Edits to a helical minibinder against a bacterial L,D-transpeptidase domain protein

The target, a bacterial protein containing an L,D-transpeptidase catalytic domain: MTASTSVAIHHLRVIISRQVLEVLENREETSSLIASYPISSSKFGLGTEPGSYKTPLGKFFIAEKFGEGEPESMIFEARKATGMIAPLGGEQDYVLTRILWLSGLEPHNANTHDRFIYIHGTNQENLLGTPASHGCIRLRNTDIIELFDLVKESDRVEIV

The starting binder, of 72 residues: DEDEDEEDEEEEEEEEFLEELEQILELLEAQLEVLESLFEQGNFKNFAKQAKSALKFFKKAFDKLYNEFFAH

Folding the sequences together gives this model.
Amino acid sequence: MTASTSVAIHHLRVIISRQVLEVLENREETSSLIASYPISSSKFGLGTEPGSYKTPLGKFFIAEKFGEGEPESMIFEARKATGMIAPLGGEQDYVLTRILWLSGLEPHNANTHDRFIYIHGTNQENLLGTPASHGCIRLRNTDIIELFDLVKESDRVEIV
Amino acid sequence: DEDEDEEDEEEEEEEEFLEELEQILELLEAQLEVLESLFEQGNFKNFAKQAKSALKFFKKAFDKLYNEFFAH
């Protein structure tokens, strides 16, 4: 590579109307879309009220990451790996594989971290592309692994 | 100038440090604006929760930065 760019910074853009998560890679002189993943946001709509099960809009950052090194489809409870591998499909809404825990950057979404709004893997991969969650942003398990390896704590996330 | 390769590596590490520091400082500034807005609205419960979360995050962030570039 002839460019001497030393740092790449990633921004995530979740587009609710299209149910996709885009990864933008920024370097000194360039910004490029490097990935786009189908997602599921909340089937209950958009909002920030505690207990509403809605997906918040606006600007966020990745506050914490969990799941480094865990196998695909590892079930998490309270951000801890359980040691159990989820079967794909079914009615249960598991938190799988990797977790990116969001924190809000605007007064109206400042409670996002306390609402436990994540970007995470799902056992219901067949529902991706449609709103089907209880507030979180859900991805295919192979996609969340790829995303997890690209992003760092502090990277920005926008949900529009 | 006796070791240009070593000097170039030091410049790249310094650039990486400054880029990471700038990102953290920009995020800190954004968080302070949120906290100020919550305080002005009288939303003191969320102010306290967000402030506590921010302190934990930034302590971790600055510790990582220090360890990455200055520890050992």
């Amino acid at each position: 590579m002839t460019a001497s760019t030393s740092v790449a910074i990633h921004h995530l853009r979740v587009i609710i109307s299209r149910q996709v998560l885009e990864v933008l890679e920024n370097r000194e002189e360039t910004s490029s879309l490097i990935a786009s993943y189908p997602i599921s946001s909340s089937k209950f709509g958009l909002g920030t009220e505690p207990g509403s099960y809605k997906t918040p809009l606006g600007k966020f950052f990745i506050a914490e990451k969990f799941g480094e090194g865990e196998p695909e489809s590892m079930i998490f409870e309270a951000r801890k790996a359980t040691g159990m591998i989820a079967p794909l499909g079914g009615e249960q809404d598991y938190v799988l594989t990797r977790i990116l825990w969001l924190s809000g950057l605007e007064p109206h979404n400042a409670n996002t971290h306390d609402r436990f709004i994540y970007i995470h893997g799902t056992n219901q991969e067949n529902l991706l592309g449609t709103p089907a969650s209880h507030g979180c942003i859900r991805l295919r398990n192979t996609d969340i692994i790829e995303l997890f390896d690209l992003v760092k704590e502090s990277d920005r996330v926008e949900i529009v | 100038d006796e070791d240009e390769d070593e000097e170039d590596e030091e410049e790249e590490e310094e650039e990486e440090f400054l880029e990471e520091l700038e990102q953290i400082l920009e995020l800190l500034e954004a968080q302070l604006e949120v906290l100020e807005s919550l305080f002005e609205q009288g939303n003191f419960k969320n102010f306290a929760k967000q402030a506590k979360s921010a302190l934990k995050f930034f302590k971790k962030a600055f510790d990582k930065l220090y360890n990455e570039f200055f520890a050992h």

The site on the target combines strands around Phe61, Ser103 and Ser154, adjoining loops, and a helical stretch around Ala110. Nothing here is measured: the structures are predictions, and every effect on binding is a computed judgment of the modelled interface. Each mutant is made from, and compared with, the best design so far, called the reference. The first reference is the starting binder, which has no reliable modelled position on the target.

1. If Glu19 to Ala is introduced in the binder's first helix, predicted binding improves. The binder now takes a defined position, with Ala19 against the target's Val7. A small nonpolar group plausibly suits valine better than a carboxylate does, and alanine also favors helices. This mutant becomes the reference.

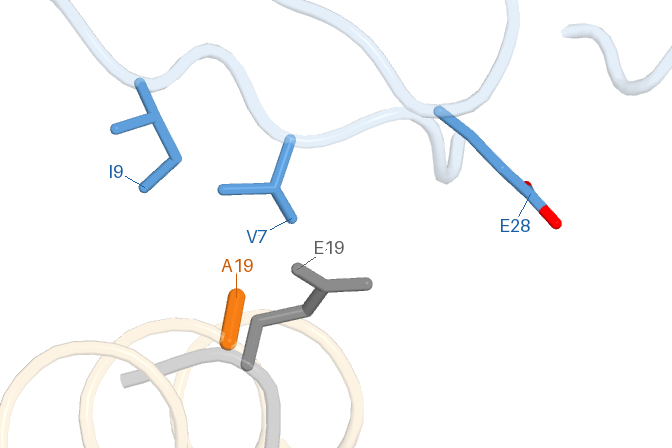
Glu19 to Ala near the target's Val7, Ile9 and Glu28, with the old side chain gray, the new one orange and target residues blue. Only one of the repeated predictions is pictured each time, with dashes for its possible hydrogen bonds; the text goes by what most predictions agree on, which may be fewer bonds.

2. The mutant Ser53 to Arg, in the second helix, has lower predicted affinity than the reference. Ser53 only grazes the target's His113, and with arginine the binder has no dependable placement. A long, charged side chain may be hard to accommodate there.

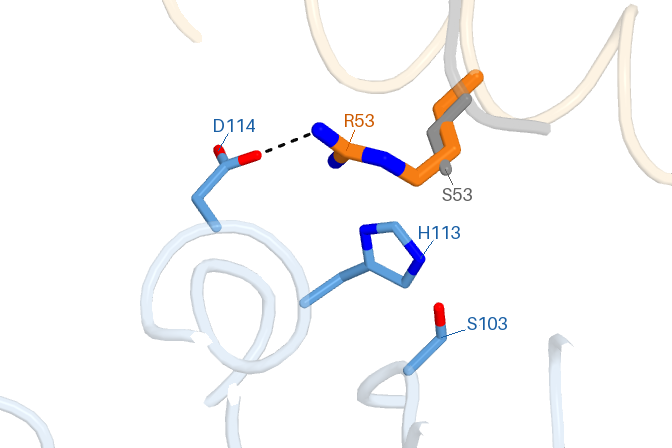
Ser53 to Arg beside the target's Ser103, His113 and Asp114.

3. When it comes to Glu15 to Trp, in the first helix, modelled binding gets worse. Glu15 brushes the target's Thr5, Ser6 and Val7, while the mutant cannot be placed with confidence. This loop seems to offer no useful berth for a large ring.

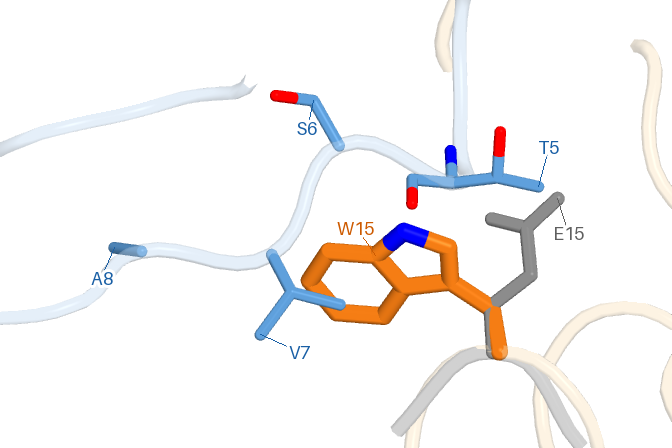
Glu15 to Trp, overlaid on the reference pose, with the target's Thr5, Ser6, Val7 and Ala8.

4. Leu27 to Trp is a large predicted regression. In the first helix, Leu27 nestles among the target's Phe61, Leu105, Ser154 and Arg156, and tryptophan leaves the complex ill defined. Both residues are hydrophobic, so size or shape is the likely difficulty.

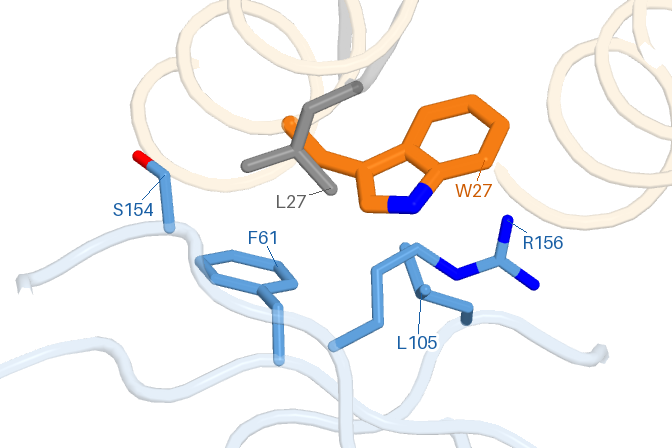
Leu27 to Trp among the target's Phe61, Leu105, Ser154 and Arg156.

5. With Glu20 to Ala and Gln50 to Met together, the computed verdict is impairment. In the reference, Glu20 forms a salt bridge with the target's Lys152, and Gln50, in the second helix, hydrogen-bonds to the backbone of the target's Gly104. The mutant gives up both polar groups and has no settled position. Either edit could be responsible.

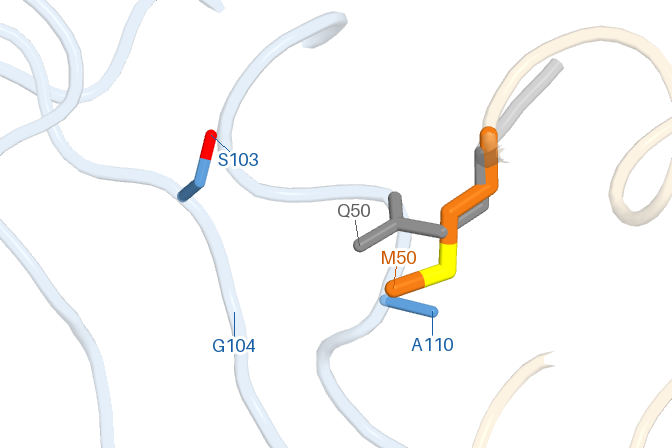
Gln50 to Met with the target's Ser103, Gly104 and Ala110.

6. The mutant Leu27 to His has far lower predicted affinity. Leucine's packing against the target's Phe61 and Leu105 gives way to an uncertain complex. Taken with the tryptophan result, this suggests that the spot prefers a moderate aliphatic side chain to a flat ring, whether bulky or polar.

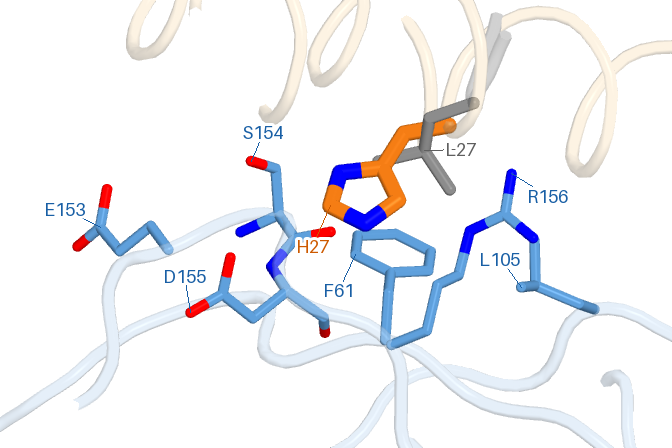
Leu27 to His, overlaid on the reference pose, with the target's Phe61, Leu105, Ser154 and Arg156.

7. For Phe57 to Ile, in the second helix, modelled binding gets much worse. Phe57 lies against the target's Phe61, Ala63 and Ser154, whereas the mutant finds no reliable seat. Hydrophobicity alone seems insufficient: a shorter, branched side chain probably cannot cover this surface as a ring does.

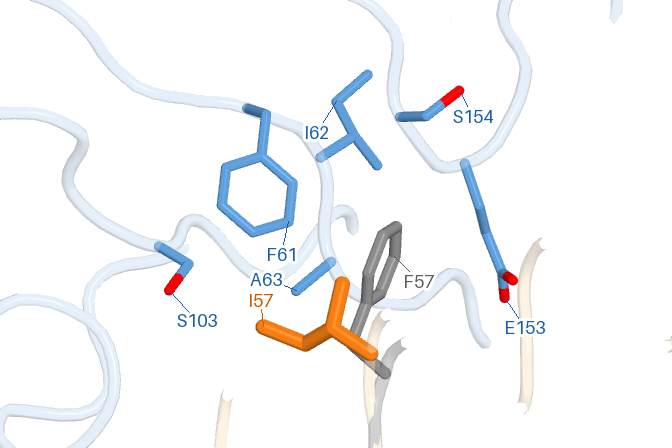
Phe57 to Ile, overlaid on the reference pose, with the target's Phe61, Ala63, Glu153 and Ser154.

8. Gln50 to Arg is a predicted regression. The binder's hydrogen bond to the backbone of the target's Gly104 is replaced by no dependable contact, as the whole placement becomes uncertain. Arginine can also donate hydrogen bonds, so its length or charge is the likelier problem.

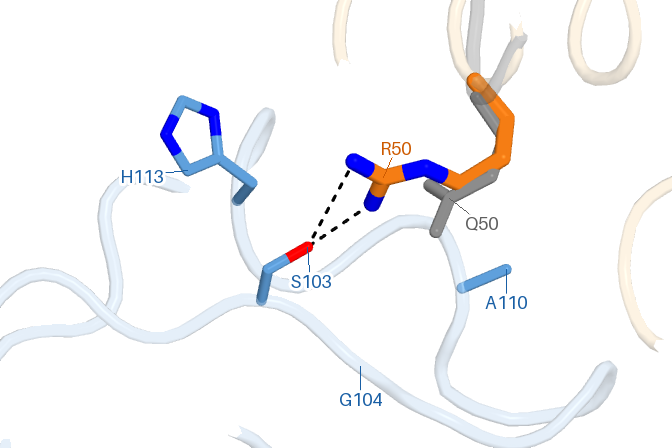
Gln50 to Arg with the target's Ser103, Gly104, Ala110 and His113.

9. If Asn46 to Gln and Gln50 to Leu are introduced together in the second helix, predicted binding improves. Asn46 has no steady partner, but Gln46, one methylene longer, packs against the target's Ala110 and Asn111 and hydrogen-bonds to the Ala110 backbone. Leu50 gives up the bond to the target's Gly104 and only skims Ser103 and Ala110, so that bond is dispensable in this pairing. The credit cannot be divided, and both edits enter the reference.

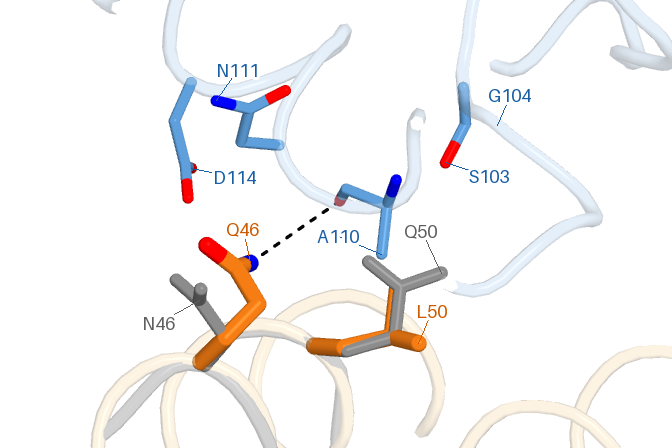
Asn46 to Gln and Gln50 to Leu with the target's Ser103, Gly104, Ala110, Asn111 and Asp114.

10. The mutant combining Asp8 to Ser with Gln46 to Met has far lower predicted affinity. The binder's Asp8 makes no lasting contact, while Gln46 supplies the hydrogen bond to the target's Ala110. The mutant has no trustworthy position. Loss of the amide is a plausible cause, though the pair does not isolate it.

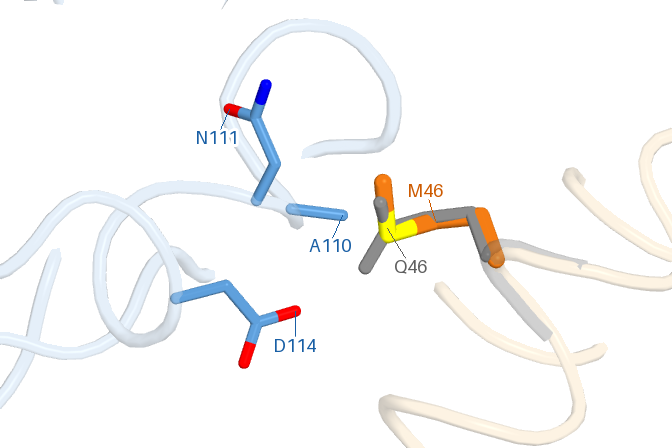
Gln46 to Met, overlaid on the reference pose, with the target's Ala110, Asn111 and Asp114.

11. With Phe57 to His, modelled binding gets worse. Histidine keeps the packing against the target's Phe61, Ala63, Glu153 and Ser154, and adds hydrogen bonds to Ser154 and the Ala63 backbone. The binder's Lys56 gains a salt bridge with the target's Glu64, and its Lys60 meets the target's Glu153, but its Gln31 loses the target's Phe61 and Leu105. A ring appears to preserve the fit, yet the new polar contacts may not repay the lost packing and the cost of shedding water.

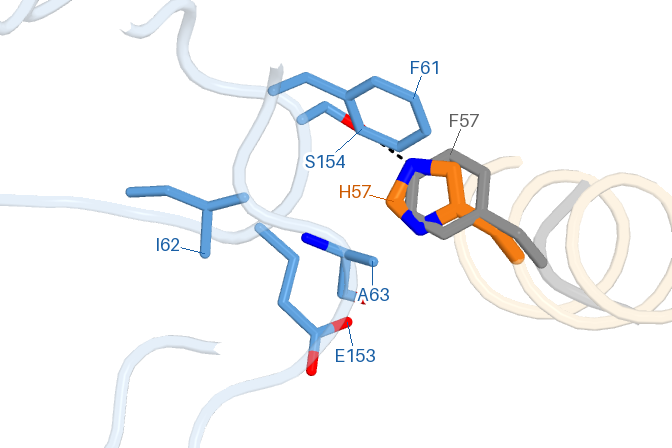
Phe57 to His with the target's Phe61, Ala63, Glu153 and Ser154.

12. Glu4 to Gln with Phe57 to Asp is a large predicted regression, and leaves the binder's placement unresolved. Its Glu4 has no steady target contact. Aspartate removes the ring and would put a negative charge near the target's Phe61 and Glu153, making it the likelier, though unproven, cause.

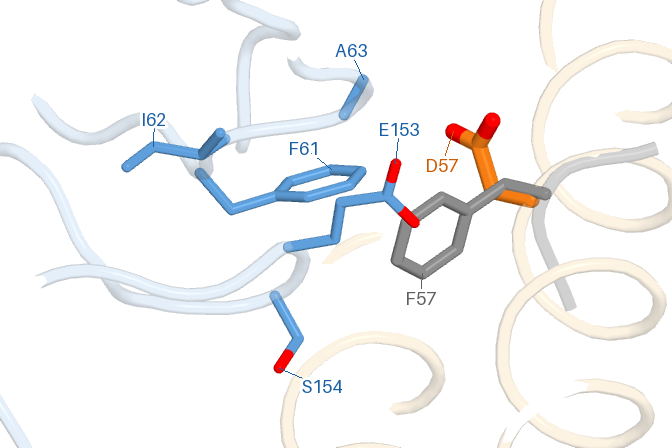
Phe57 to Asp, overlaid on the reference pose, with the target's Phe61, Ala63, Glu153 and Ser154.

13. If Gln46 to Ile is introduced alone, the computed verdict is severe impairment. Isoleucine still touches the target's Ala110, but loses the backbone hydrogen bond and the contact with Asn111. A new salt bridge from the binder's Lys49 to the target's Asp114 does not compensate. The position appears to need an amide with sufficient reach.

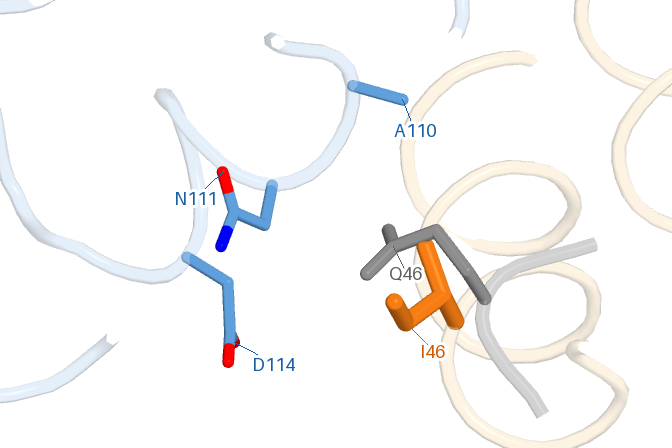
Gln46 to Ile with the target's Ala110, Asn111 and Asp114.

14. The mutant combining Val34 to Leu with Phe57 to Ala has far lower predicted affinity. Val34, in the first helix, rests on the target's Leu105, Glu106 and Pro107, and the mutant has no clear placement. Leucine might crowd that loop, but removing the ring at position 57 could suffice, so Leu34 cannot be judged separately.

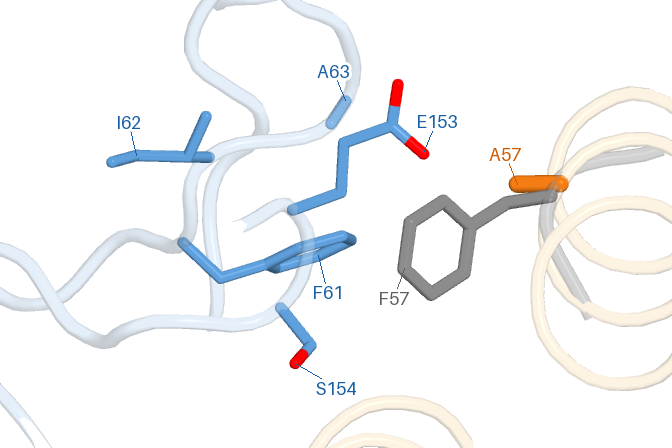
Phe57 to Ala, overlaid on the reference pose, with the target's Phe61, Ala63, Glu153 and Ser154.

15. For Ala19 to Glu with Phe57 to Gln, modelled binding gets much worse and the complex loses definition. One edit restores the starting charge where alanine meets the target's Val7. The other puts a flexible polar chain where the ring covers the target's Phe61 and Ala63. Both may contribute.

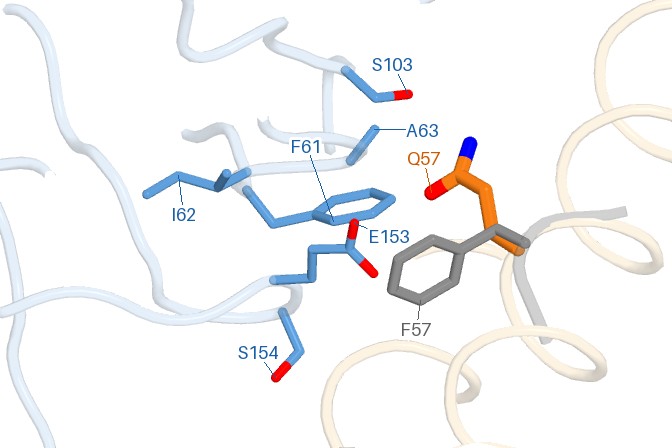
Phe57 to Gln, overlaid on the reference pose, with the target's Phe61, Ala63, Glu153 and Ser154.

16. Gln31 to Met, in the first helix, is a large predicted improvement. Gln31 packs against the target's Phe61 and Leu105, while Met31 keeps only Phe61, and a backbone hydrogen bond appears between the binder's Glu26 and the target's Arg156. These contacts hardly explain the size of the gain, though a nonpolar thioether plausibly suits the aromatic ring better than an amide does. This mutant becomes the reference.

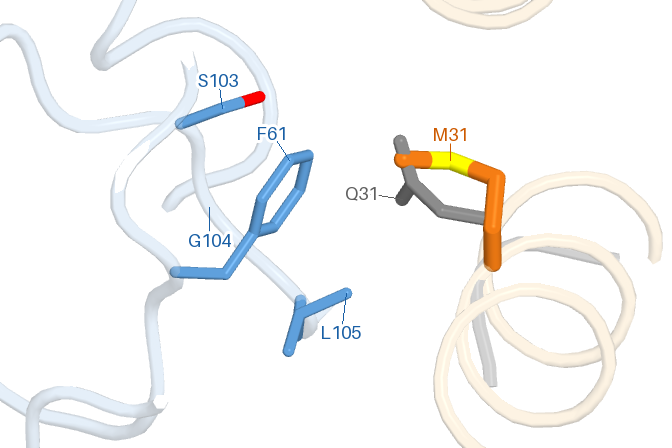
Gln31 to Met with the target's Phe61, Ser103, Gly104 and Leu105.

The best design overall carries Glu19 to Ala, Gln31 to Met, Asn46 to Gln and Gln50 to Leu. It has a confidently modelled interface and is predicted to bind far better than the start.

Its sequence: DEDEDEEDEEEEEEEEFLAELEQILELLEAMLEVLESLFEQGNFKQFAKLAKSALKFFKKAFDKLYNEFFAH

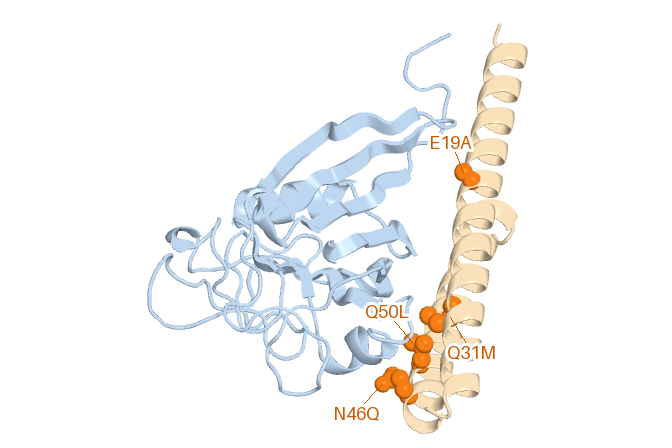
The final complex, with the target pale blue, the binder pale orange and the side chains that differ from the start as orange spheres.

The predictions favor a binder that surrounds the target's Phe61 with well-fitted nonpolar side chains: leucine at 27, methionine at 31 and phenylalanine at 57. At the edges, they favor a small alanine at 19 against the target's Val7, and a glutamine at 46, accompanied by Leu50, that hydrogen-bonds to the target's Ala110 backbone and, in the final model, Asp114.

Other modelled contacts are not tested individually. The binder's Val34, Ser37 and Leu38 cover the target's Pro107, and its Gln23 packs against the target's Ile9 and hydrogen-bonds to Asp155. The binder's Lys60 and Lys64 form salt bridges with the target's Glu153, and Lys60 also pairs with the target's Glu64.

The predictions disfavor tryptophan at 15, tryptophan or histidine at 27, isoleucine at 46, arginine at 50 or 53, and every tested replacement of Phe57. For this target, they reward a close nonpolar fit and a well-placed amide more than simply adding bulk or polar contacts.